# A minibinder against a PemK/MazF-family toxin, position by position

The most distinctive residue of this site is the target's last one: a phenylalanine at the very end of the chain, a greasy aromatic ring that a binder can surround. The target is a type II toxin-antitoxin system PemK/MazF family toxin from Actinomycetes, and the binder is a minibinder of 91 residues. Everything said here about binding comes from a computed estimate of the interface, and the structures are modelled too; nothing was measured.

Target sequence: MTVTVKRGEIWRACVPYNEDPANGKERFVVVLGASPQGREEDEVVLVAPITSFGDGGRCRNGDVPILNWRNVTGLNKASWIRARRVWGANPNALVGSSPAGSVETGTMDQVLATIAEFF

Starting binder sequence: MTEEEIRERREFLFQILREILEKAKNGEDLAEVMIEFLKEVFEEMKGMSKKERKRALERVPAIIIFVDALGLDDVDEIWKLFYEMEDEVEQ

This is the structural model for those sequences.
């Protein structure tokens, strides 16, 4: 069953390991946009990963803070969008039937500007 | 999709976006640039195997989604063109 996904929503997504595709890592992602619904096999959601910069990680140029992270179910620390790590995912990689939350509109504007400045 | 596939598709996405955004900076209309891009992709696919064409087509939606987020006015027409061309290639 395909759920409707909107820009600015935060979802958990499953990313299979290269070495062991039967297993994978769940991560929070923010949605930049989605293709039209109706062609289920062709559906794509453009996402960027979210990180809290755990063990050894550092905020880098191009990381965008999620100012309202406390309002997002499952984000337990200050979190950033890795805006330049975007990819297109099949909607079936998204976990659950509803988003964990949404970022503020200004955050998405900053994500898009950060990616556009990279060029 | 695995992490390696994600990286490869992201590199392709950024390569194409750079080209599109350079044209837009030079004053070209974004919708016209997208139409030109789609036509170029489908011309290149004529020399590909069926498997290669399907792989190439799978990479295009992310580009359309990103350009739409940047302010594409007529994205429905871009999606319609993409799906029409996709149907022709897969016949």
């Amino acid at each position: 069953m395909t759920v409707t996904v909107k820009r600015g929503e935060i979802w958990r997504a499953c990313v299979p390991y290269n070495e062991d595709p039967a297993n994978g890592k769940e991560r929070f992602v923010v949605v930049l946009g989605a293709s039209p619904q109706g062609r289920e096999e062709d559906e794509v959601v453009l996402v960027a990963p979210i990180t809290s910069f755990g063990d050894g990680g550092r905020c880098r140029n191009g990381d965008v803070p999620i100012l309202n992270w406390r309002n997002v179910t499952g984000l337990n620390k200050a979190s950033w969008i890795r805006a330049r790590r975007v990819w297109g995912a099949n909607p079936n990689a998204l976990v659950g039937s509803s988003p964990a939350g949404s970022v503020e509109t200004g955050t998405m504007d900053q994500v898009l500007a950060t990616i556009a400045e990279f060029f | 999709m695995t992490e390696e596939e994600i990286r490869e598709r992201r590199e392709f996405l950024f390569q194409i976006l750079r080209e599109i955004l350079e044209k837009a900076k030079n004053g070209e209309d974004l919708a016209e640039v997208m139409i030109e891009f789609l036509k170029e992709v489908f011309e290149e696919m004529k020399g590909m195997s069926k498997k290669e064409r399907k792989r190439a087509l799978e990479r295009v939606p992310a580009i359309i989604i990103f350009v739409d987020a940047l302010g594409l006015d007529d994205v429905d027409e871009i999606w319609k063109l993409f799906y029409e061309m996709e149907d022709e290639v897969e016949q």

In the starting model, that terminal residue, target Phe119, met Phe14, Leu17, Arg18 and Leu21 of the binder's helix 1. Nearby, binder Arg10 lay against target Arg85 and Val86, and Ile6 against target Val15 and Trp87. Helix 3 covered a hydrophobic patch through Pro61, Ile65, Phe66 and Ala69, facing target residues that included Leu32, Val44, Leu46, Leu112 and Ile115. Helix 4 worked the rim: Trp79 sat on target Ser35 and Pro36, while Tyr83, Glu86 and Asp87 gathered around target Arg39. The starting design was the first reference; a candidate replaced it only if it was predicted to do better.

## 1. p.Trp79Tyr

This candidate changed the helix 4 tryptophan that covered target Ser35 and Pro36. The replacement kept an aromatic ring but made it smaller and added a hydroxyl. Predicted affinity fell sharply, and the reference stayed as it was. The model did not settle on a reliable arrangement for the complex, so no new contacts can be read. Lost aromatic surface over the proline is a plausible reason.

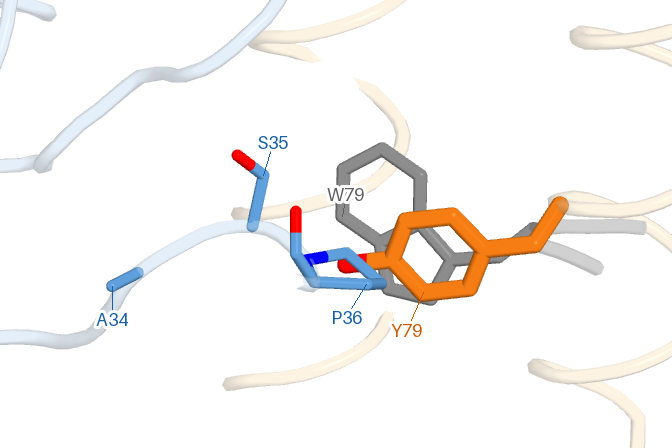
Close-up of p.Trp79Tyr laid onto the earlier design's pose, with the old side chain in gray, the new one in orange and target Ala34, Ser35 and Pro36 in blue. These views use one predicted model apiece and draw its polar contacts as dashes; some don't hold up in repeat predictions, and the text doesn't count them.

## 2. p.Pro61Gly

Pro61, on helix 3, rested against target Val44. Glycine in its place removed the side chain altogether. The candidate was predicted to bind much more weakly, and the reference was kept. Gly61 only grazed Val44. Elsewhere, binder Thr2 lost its contacts with target Asn18 and Phe14 lost its contact with target Arg84, while Arg18, Ile65 and Phe66 each picked up a new one. The missing hydrophobic surface probably contributed.

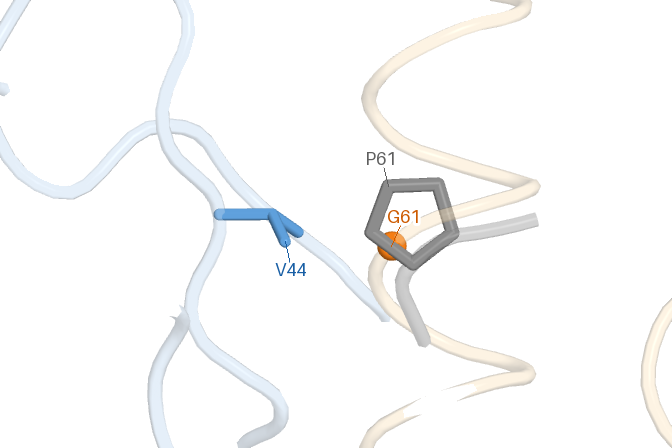
Close-up of p.Pro61Gly beside target Val44.

## 3. p.Tyr83Phe

Tyr83, on helix 4, lay against target Arg39. This replacement took away one hydroxyl and left the ring. It was expected to reduce affinity by a large margin, so the reference did not change. Again the model gave no dependable placement of the binder. The hydroxyl appears to matter, but the contacts do not show how: in the reference, Tyr83 had no listed hydrogen bond to the target.

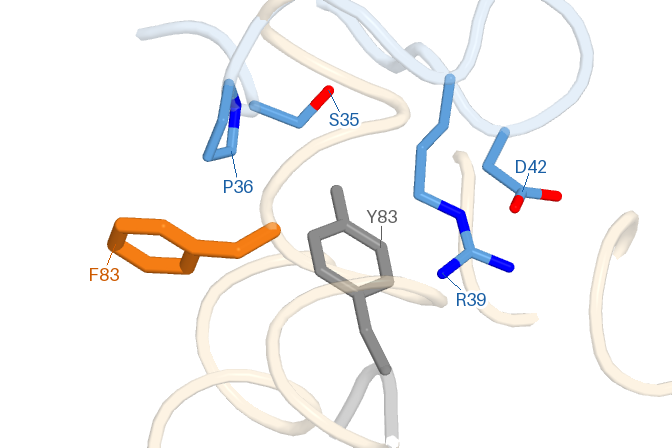
Close-up of p.Tyr83Phe laid onto the earlier design's pose, with target Ser35, Pro36, Arg39 and Asp42.

## 4. p.Arg9Gln

Arg9, on helix 1, had no lasting contact with the target. Glutamine is shorter and uncharged but still polar. This replacement was predicted to improve binding, and it was carried forward into a new reference. The Gln9 side chain formed a hydrogen bond to the backbone of target Gly88 and lay against that residue. Neighboring Arg10 gained side-chain hydrogen bonds to the backbone of target Arg85 and Val86, though it lost its packing against Val86. A neutral polar group probably suits this exposed stretch of backbone.

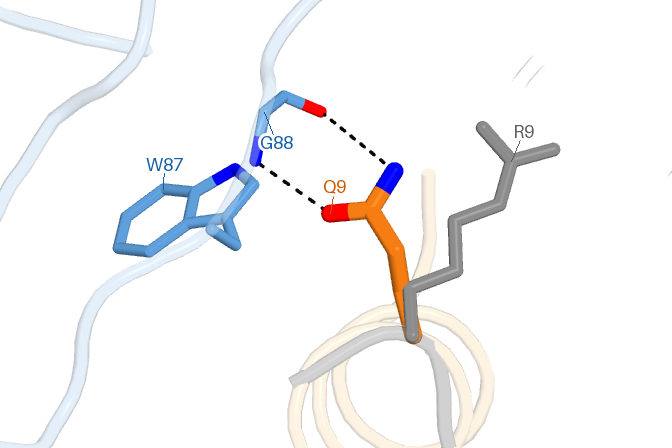
Close-up of p.Arg9Gln near target Trp87 and Gly88.

## 5. p.Trp79Ile

With Gln9 now in the reference, this candidate returned to the tryptophan over target Ser35 and Pro36, this time putting in a branched aliphatic side chain. The predicted loss of affinity was large, and the reference held. No trustworthy pose emerged, so the new contacts are unknown. Tyrosine and isoleucine are both smaller than tryptophan, and both did badly here, which suggests that the full indole was needed.

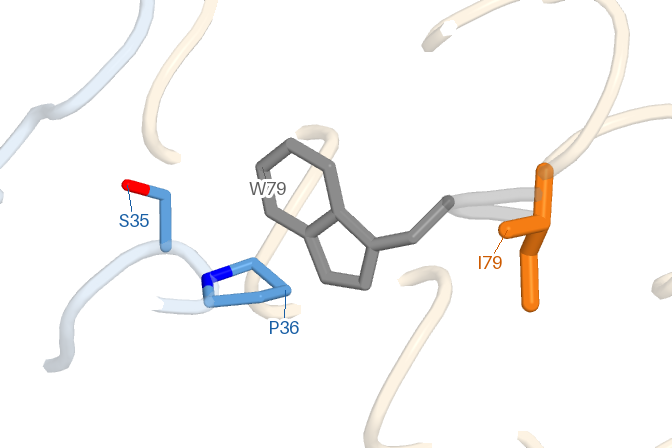
Close-up of p.Trp79Ile laid onto the earlier design's pose, with target Ser35 and Pro36.

## 6. p.Leu21Ile

Leu21, on helix 1, touched target Phe119. The replacement had the same number of carbons, branched differently. Predicted affinity was essentially unchanged, and the reference stayed in place. Ile21 still met Phe119, although binder Tyr83 lost a contact with target Asp42. Two hydrophobic side chains of equal size seem to serve this spot equally well.

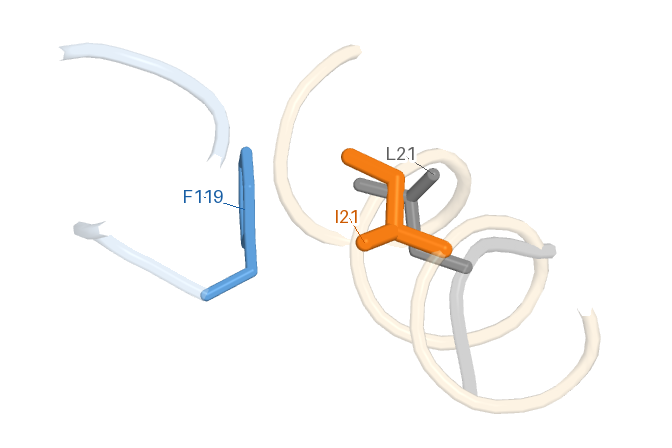
Close-up of p.Leu21Ile against target Phe119.

## 7. p.Leu17Met

One helical turn earlier, Leu17 also pressed on target Phe119. Methionine is similarly hydrophobic but longer and unbranched. The candidate was predicted to bind more tightly, and Met17 joined Gln9 in the reference. Met17 kept the contact with Phe119. New contacts appeared elsewhere: binder Leu13 with target Trp87, Phe66 with Phe119, and Leu70 with target Ile115. A more flexible side chain may have let the surrounding residues settle closer, though this is only an inference.

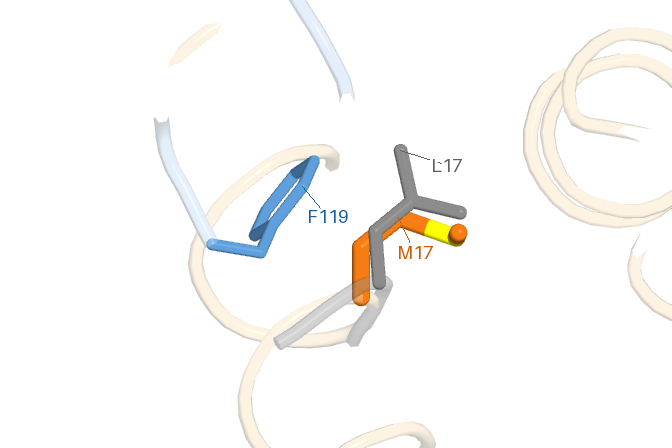
Close-up of p.Leu17Met against target Phe119.

## 8. p.Ala62Met

Ala62, on helix 3, skimmed target Val44, Leu46 and Gly88. Methionine put a long side chain where there had been only a methyl group. Predicted affinity dropped steeply, and the reference was retained. Met62 did reach Gly88, and binder Asp68 gained a salt bridge with target Arg7. In exchange, Thr2 lost its hydrogen bond to target Asn18, Ile6 its contact with target Val15, and Gln9 its packing on Gly88. The extra bulk probably crowded a tight spot.

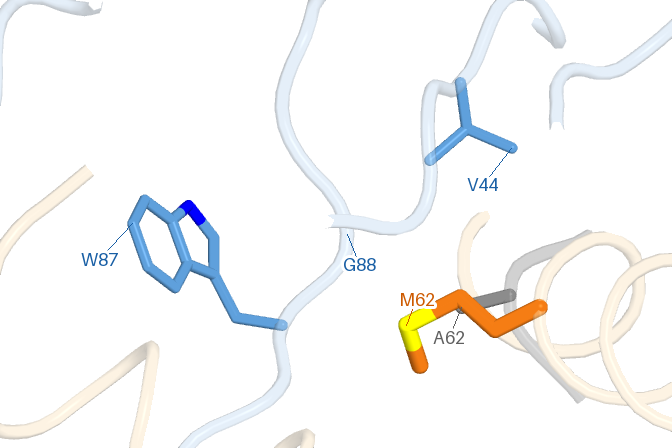
Close-up of p.Ala62Met near target Val44, Trp87 and Gly88.

## 9. p.Ile6Met

Ile6, on helix 1, bridged target Val15 and Trp87. The replacement was hydrophobic but straighter and more flexible. It was predicted to impair binding, and the reference was unchanged. Met6 kept both contacts, but binder Glu3 lost its salt bridge with target Lys25, and Leu13 came away from Trp87. The compact, branched side chain seems to suit this position better.

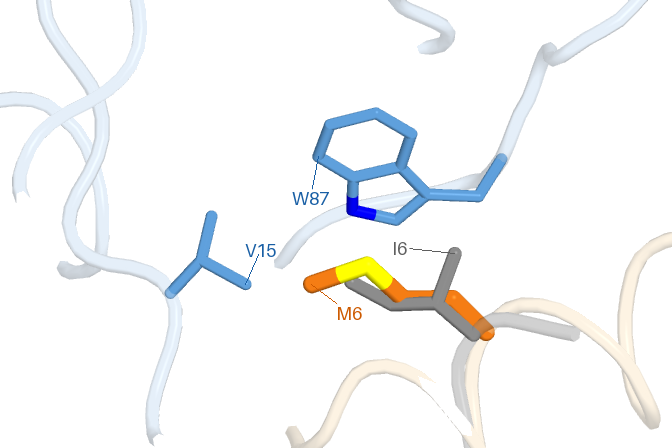
Close-up of p.Ile6Met between target Val15 and Trp87.

## 10. p.Glu86Tyr

Glu86, on helix 4, formed a salt bridge with target Arg39 but also sat near target Asp42, which carries the same negative charge. Tyrosine removed both the attraction and the repulsion. The candidate came out level with the reference, which was kept. Tyr86 formed a hydrogen bond with Asp42 and lay against it, while binder Leu13 lost its contact with target Trp87. The gains and losses may simply have balanced.

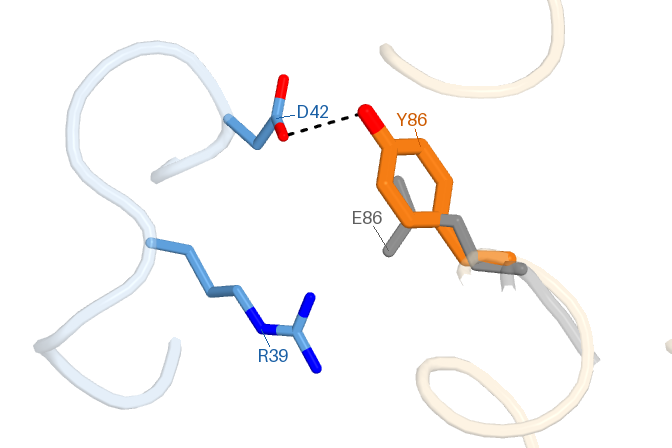
Close-up of p.Glu86Tyr beside target Arg39 and Asp42.

## 11. p.Arg18Lys

Arg18, on helix 1, ran alongside target Phe119. Lysine kept the positive charge and a long aliphatic chain. No meaningful change in binding was predicted, so the reference stood. Lys18 held the same contact with Phe119, as might be expected of two long side chains with the same charge.

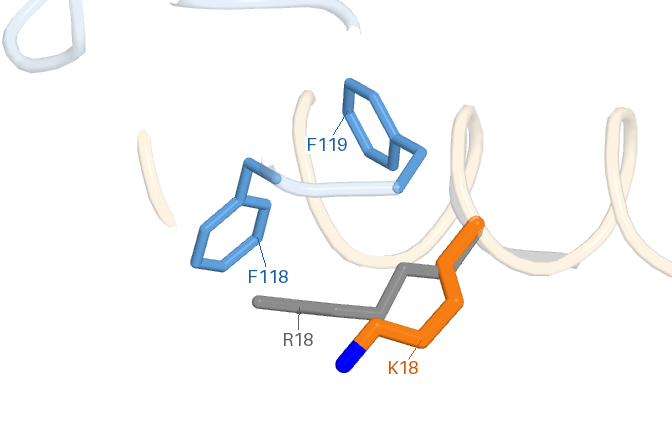
Close-up of p.Arg18Lys near target Phe118 and Phe119.

## 12. p.Phe66Leu

Phe66, on helix 3, spanned target Leu46, Val86, Ile115 and Phe119. Leucine offered a smaller, non-aromatic side chain. The predicted effect was negligible, and the reference kept its phenylalanine. Leu66 still touched Leu46 and Phe119 but no longer Val86 or Ile115, and binder Leu13 lost target Trp87. Hydrophobic character seems to have been enough here without an aromatic ring.

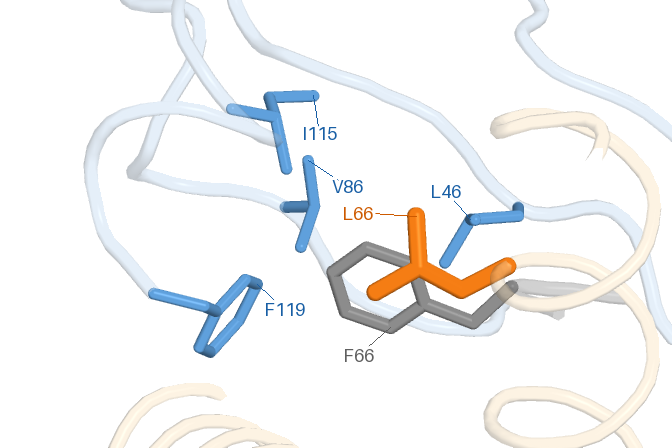
Close-up of p.Phe66Leu among target Leu46, Val86, Ile115 and Phe119.

## 13. p.Ala69Asp

Ala69, on helix 3, made glancing contact with target Arg7, Leu32 and Leu112. Aspartate introduced a negative charge. Predicted affinity declined, and the reference was not replaced. Asp69 lay against Leu112 and formed no salt bridge with Arg7, while binder Leu70 lost its contact with target Ile115. A charge set against leucine, with no partner to offset it, is a likely cost.

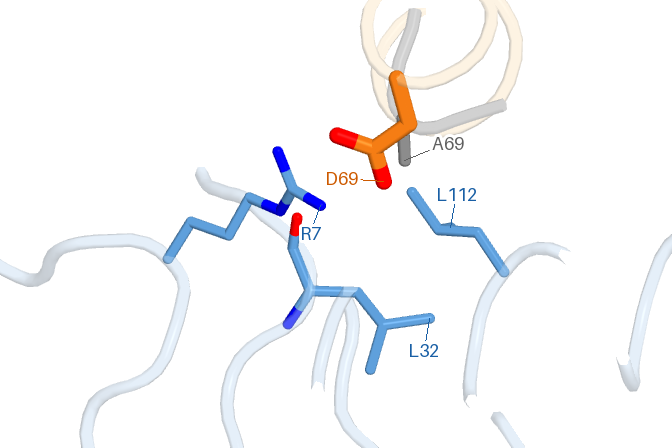
Close-up of p.Ala69Asp near target Arg7, Leu32 and Leu112.

## 14. p.Leu70Ala

Next along helix 3, Leu70 met target Ile115. The replacement cut its side chain back to a methyl group. Binding was predicted to weaken greatly, leaving the reference as it was. Ala70 had no lasting contact with the target, and binder Leu13 also separated from target Trp87. Loss of hydrophobic surface at Ile115 is the likeliest cause.

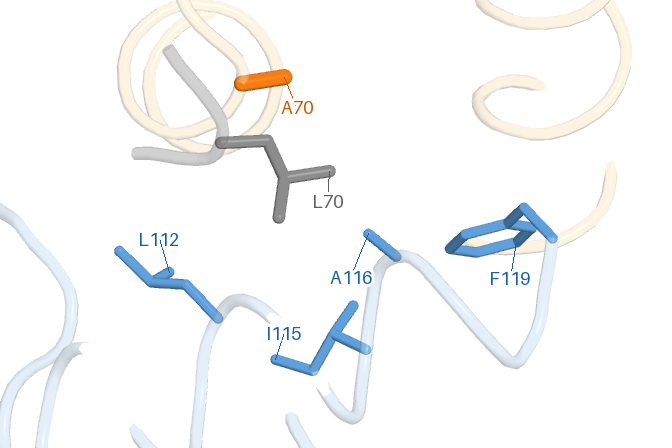
Close-up of p.Leu70Ala near target Leu112, Ile115, Ala116 and Phe119.

## 15. p.Met1Phe

Met1, in the loop before helix 1, covered target Trp87. Phenylalanine exchanged a flexible chain for a rigid ring. The candidate was expected to reduce affinity severely, so Met1 stayed in the reference. Phe1 made only passing contact with target Val15, Pro16 and Gly88. The Glu3 salt bridge to target Lys25 also went, as did the contacts of binder Leu13 with Trp87 and Leu70 with Ile115. The stiffer side chain probably fitted poorly over Trp87.

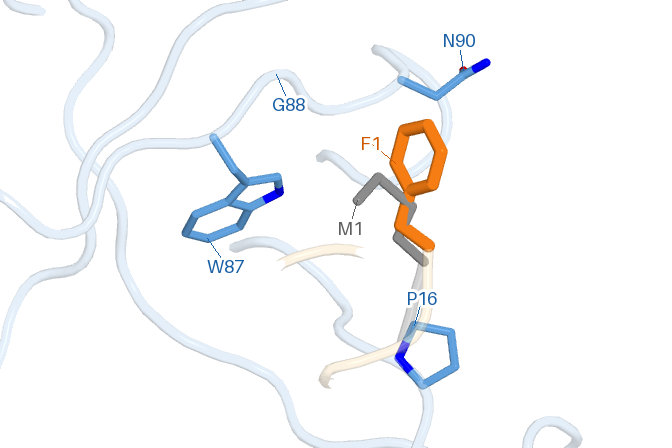
Close-up of p.Met1Phe near target Pro16, Trp87, Gly88 and Asn90.

## 16. p.Arg10Phe

In the reference, the Arg10 side chain formed hydrogen bonds to the backbone of target Arg85 and Val86, despite lying close to the like charge of Arg85. Phenylalanine removed both the charge and the hydrogen bonding. A large fall in affinity was predicted, and the reference kept its arginine. Phe10 touched target Arg84, Arg85, Val86 and Phe118, yet Gln9 lost its packing on Gly88, Leu13 its contact with Trp87, and Phe14 its contact with Val86. Broader packing apparently did not make up for the lost hydrogen bonds.

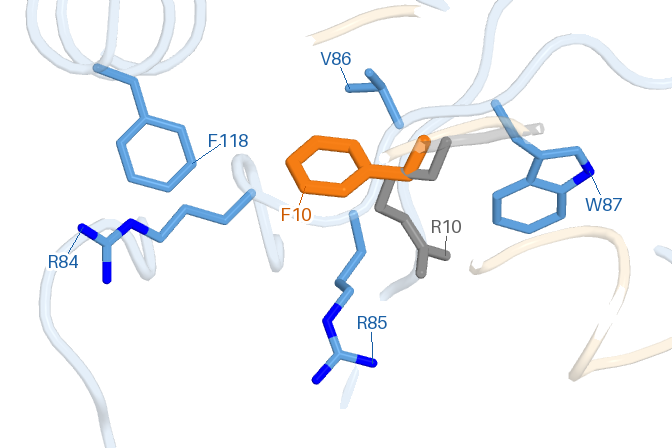
Close-up of p.Arg10Phe near target Arg84, Arg85, Val86, Trp87 and Phe118.

## 17. p.Arg10Tyr

The same arginine was then changed to tyrosine, an aromatic residue with a polar hydroxyl. This candidate too was predicted to bind far more weakly, and the reference remained. Tyr10 lay against target Arg85 and Val86 but showed no hydrogen bond to either. Gln9, Leu13 and Met17 gained contacts nearby, while others were lost, including Gln9 with Gly88 and Phe66 with Leu46. As with phenylalanine, the missing backbone hydrogen bonds are the probable reason.

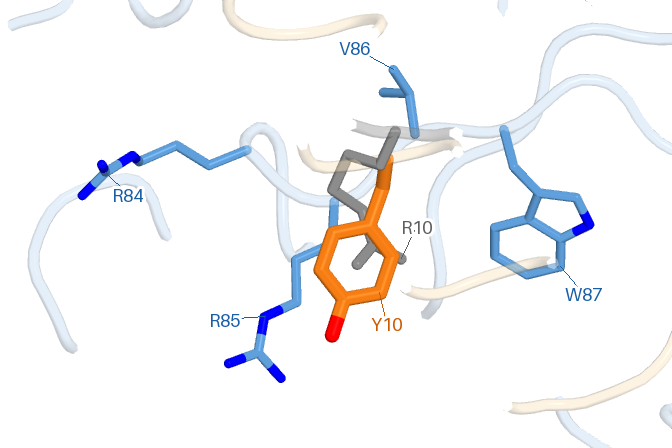
Close-up of p.Arg10Tyr near target Arg84, Arg85, Val86 and Trp87.

## 18. p.Glu58Val

Glu58, on helix 3, came only marginally near target Val44. Valine replaced its charge with a small hydrophobic group. Predicted affinity barely moved, and the reference was kept. Val58 rested on Val44, Gln9 reached target Trp87 and Ile65 reached target Val45, but Thr2 lost its hydrogen bond to target Asn18. That loss may have offset the added hydrophobic contact.

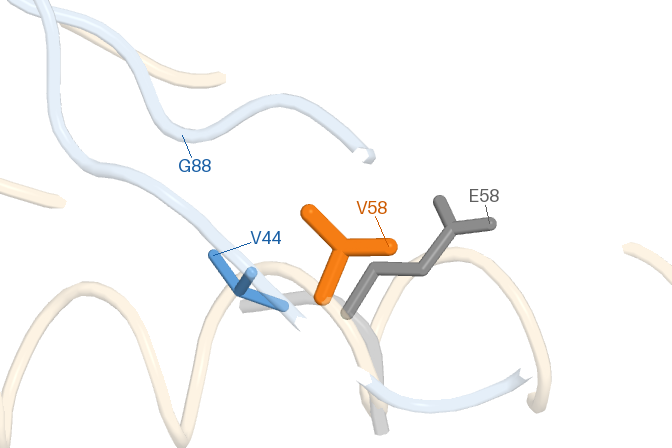
Close-up of p.Glu58Val near target Val44 and Gly88.

## The final design

The overall best was the reference set at the seventh candidate, carrying p.Arg9Gln/p.Leu17Met. Its predicted affinity was far above that of the starting design, and its modelled interface was confident.

Final binder sequence: MTEEEIREQREFLFQIMREILEKAKNGEDLAEVMIEFLKEVFEEMKGMSKKERKRALERVPAIIIFVDALGLDDVDEIWKLFYEMEDEVEQ

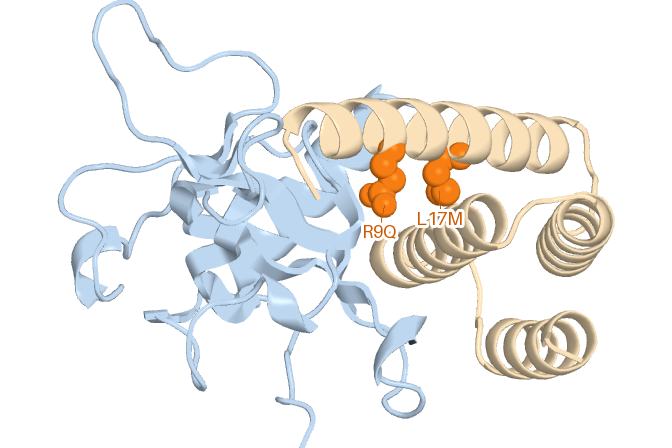
The whole final complex, with the target in pale blue, the binder in pale orange and the side chains that differ from the start as orange spheres.

## What this target wants from a binder

The predictions favor a hydrophobic helix 1 against target Phe119. Position 17 did better with methionine than leucine; position 21 accepted leucine or isoleucine, and position 18 arginine or lysine. Close by, they favor side chains that hydrogen-bond to the exposed backbone of target residues 85 to 88: glutamine at 9 and arginine at 10, where neither aromatic replacement was tolerated. Around target Trp87, methionine at 1 and isoleucine at 6 were preferred to the alternatives tried.

On helix 3, the predictions favor proline at 61 and leucine at 70, small alanine at 62, and uncharged alanine at 69. Position 66 needed something hydrophobic, but not necessarily aromatic. On helix 4, tryptophan at 79 and tyrosine at 83 looked essential, though why the tyrosine hydroxyl mattered remains unexplained. Positions 58 and 86 were tolerant.

What the predictions advise against is shrinking the side chains at 61, 70 and 79, adding bulk at 62, placing a negative charge at 69, or giving up the arginine at 10. Added contacts alone were a poor guide: several candidates gained some and were still predicted to bind worse. Phe14, Ile65 and Asp87 also touch the target but were never varied, so their importance remains open.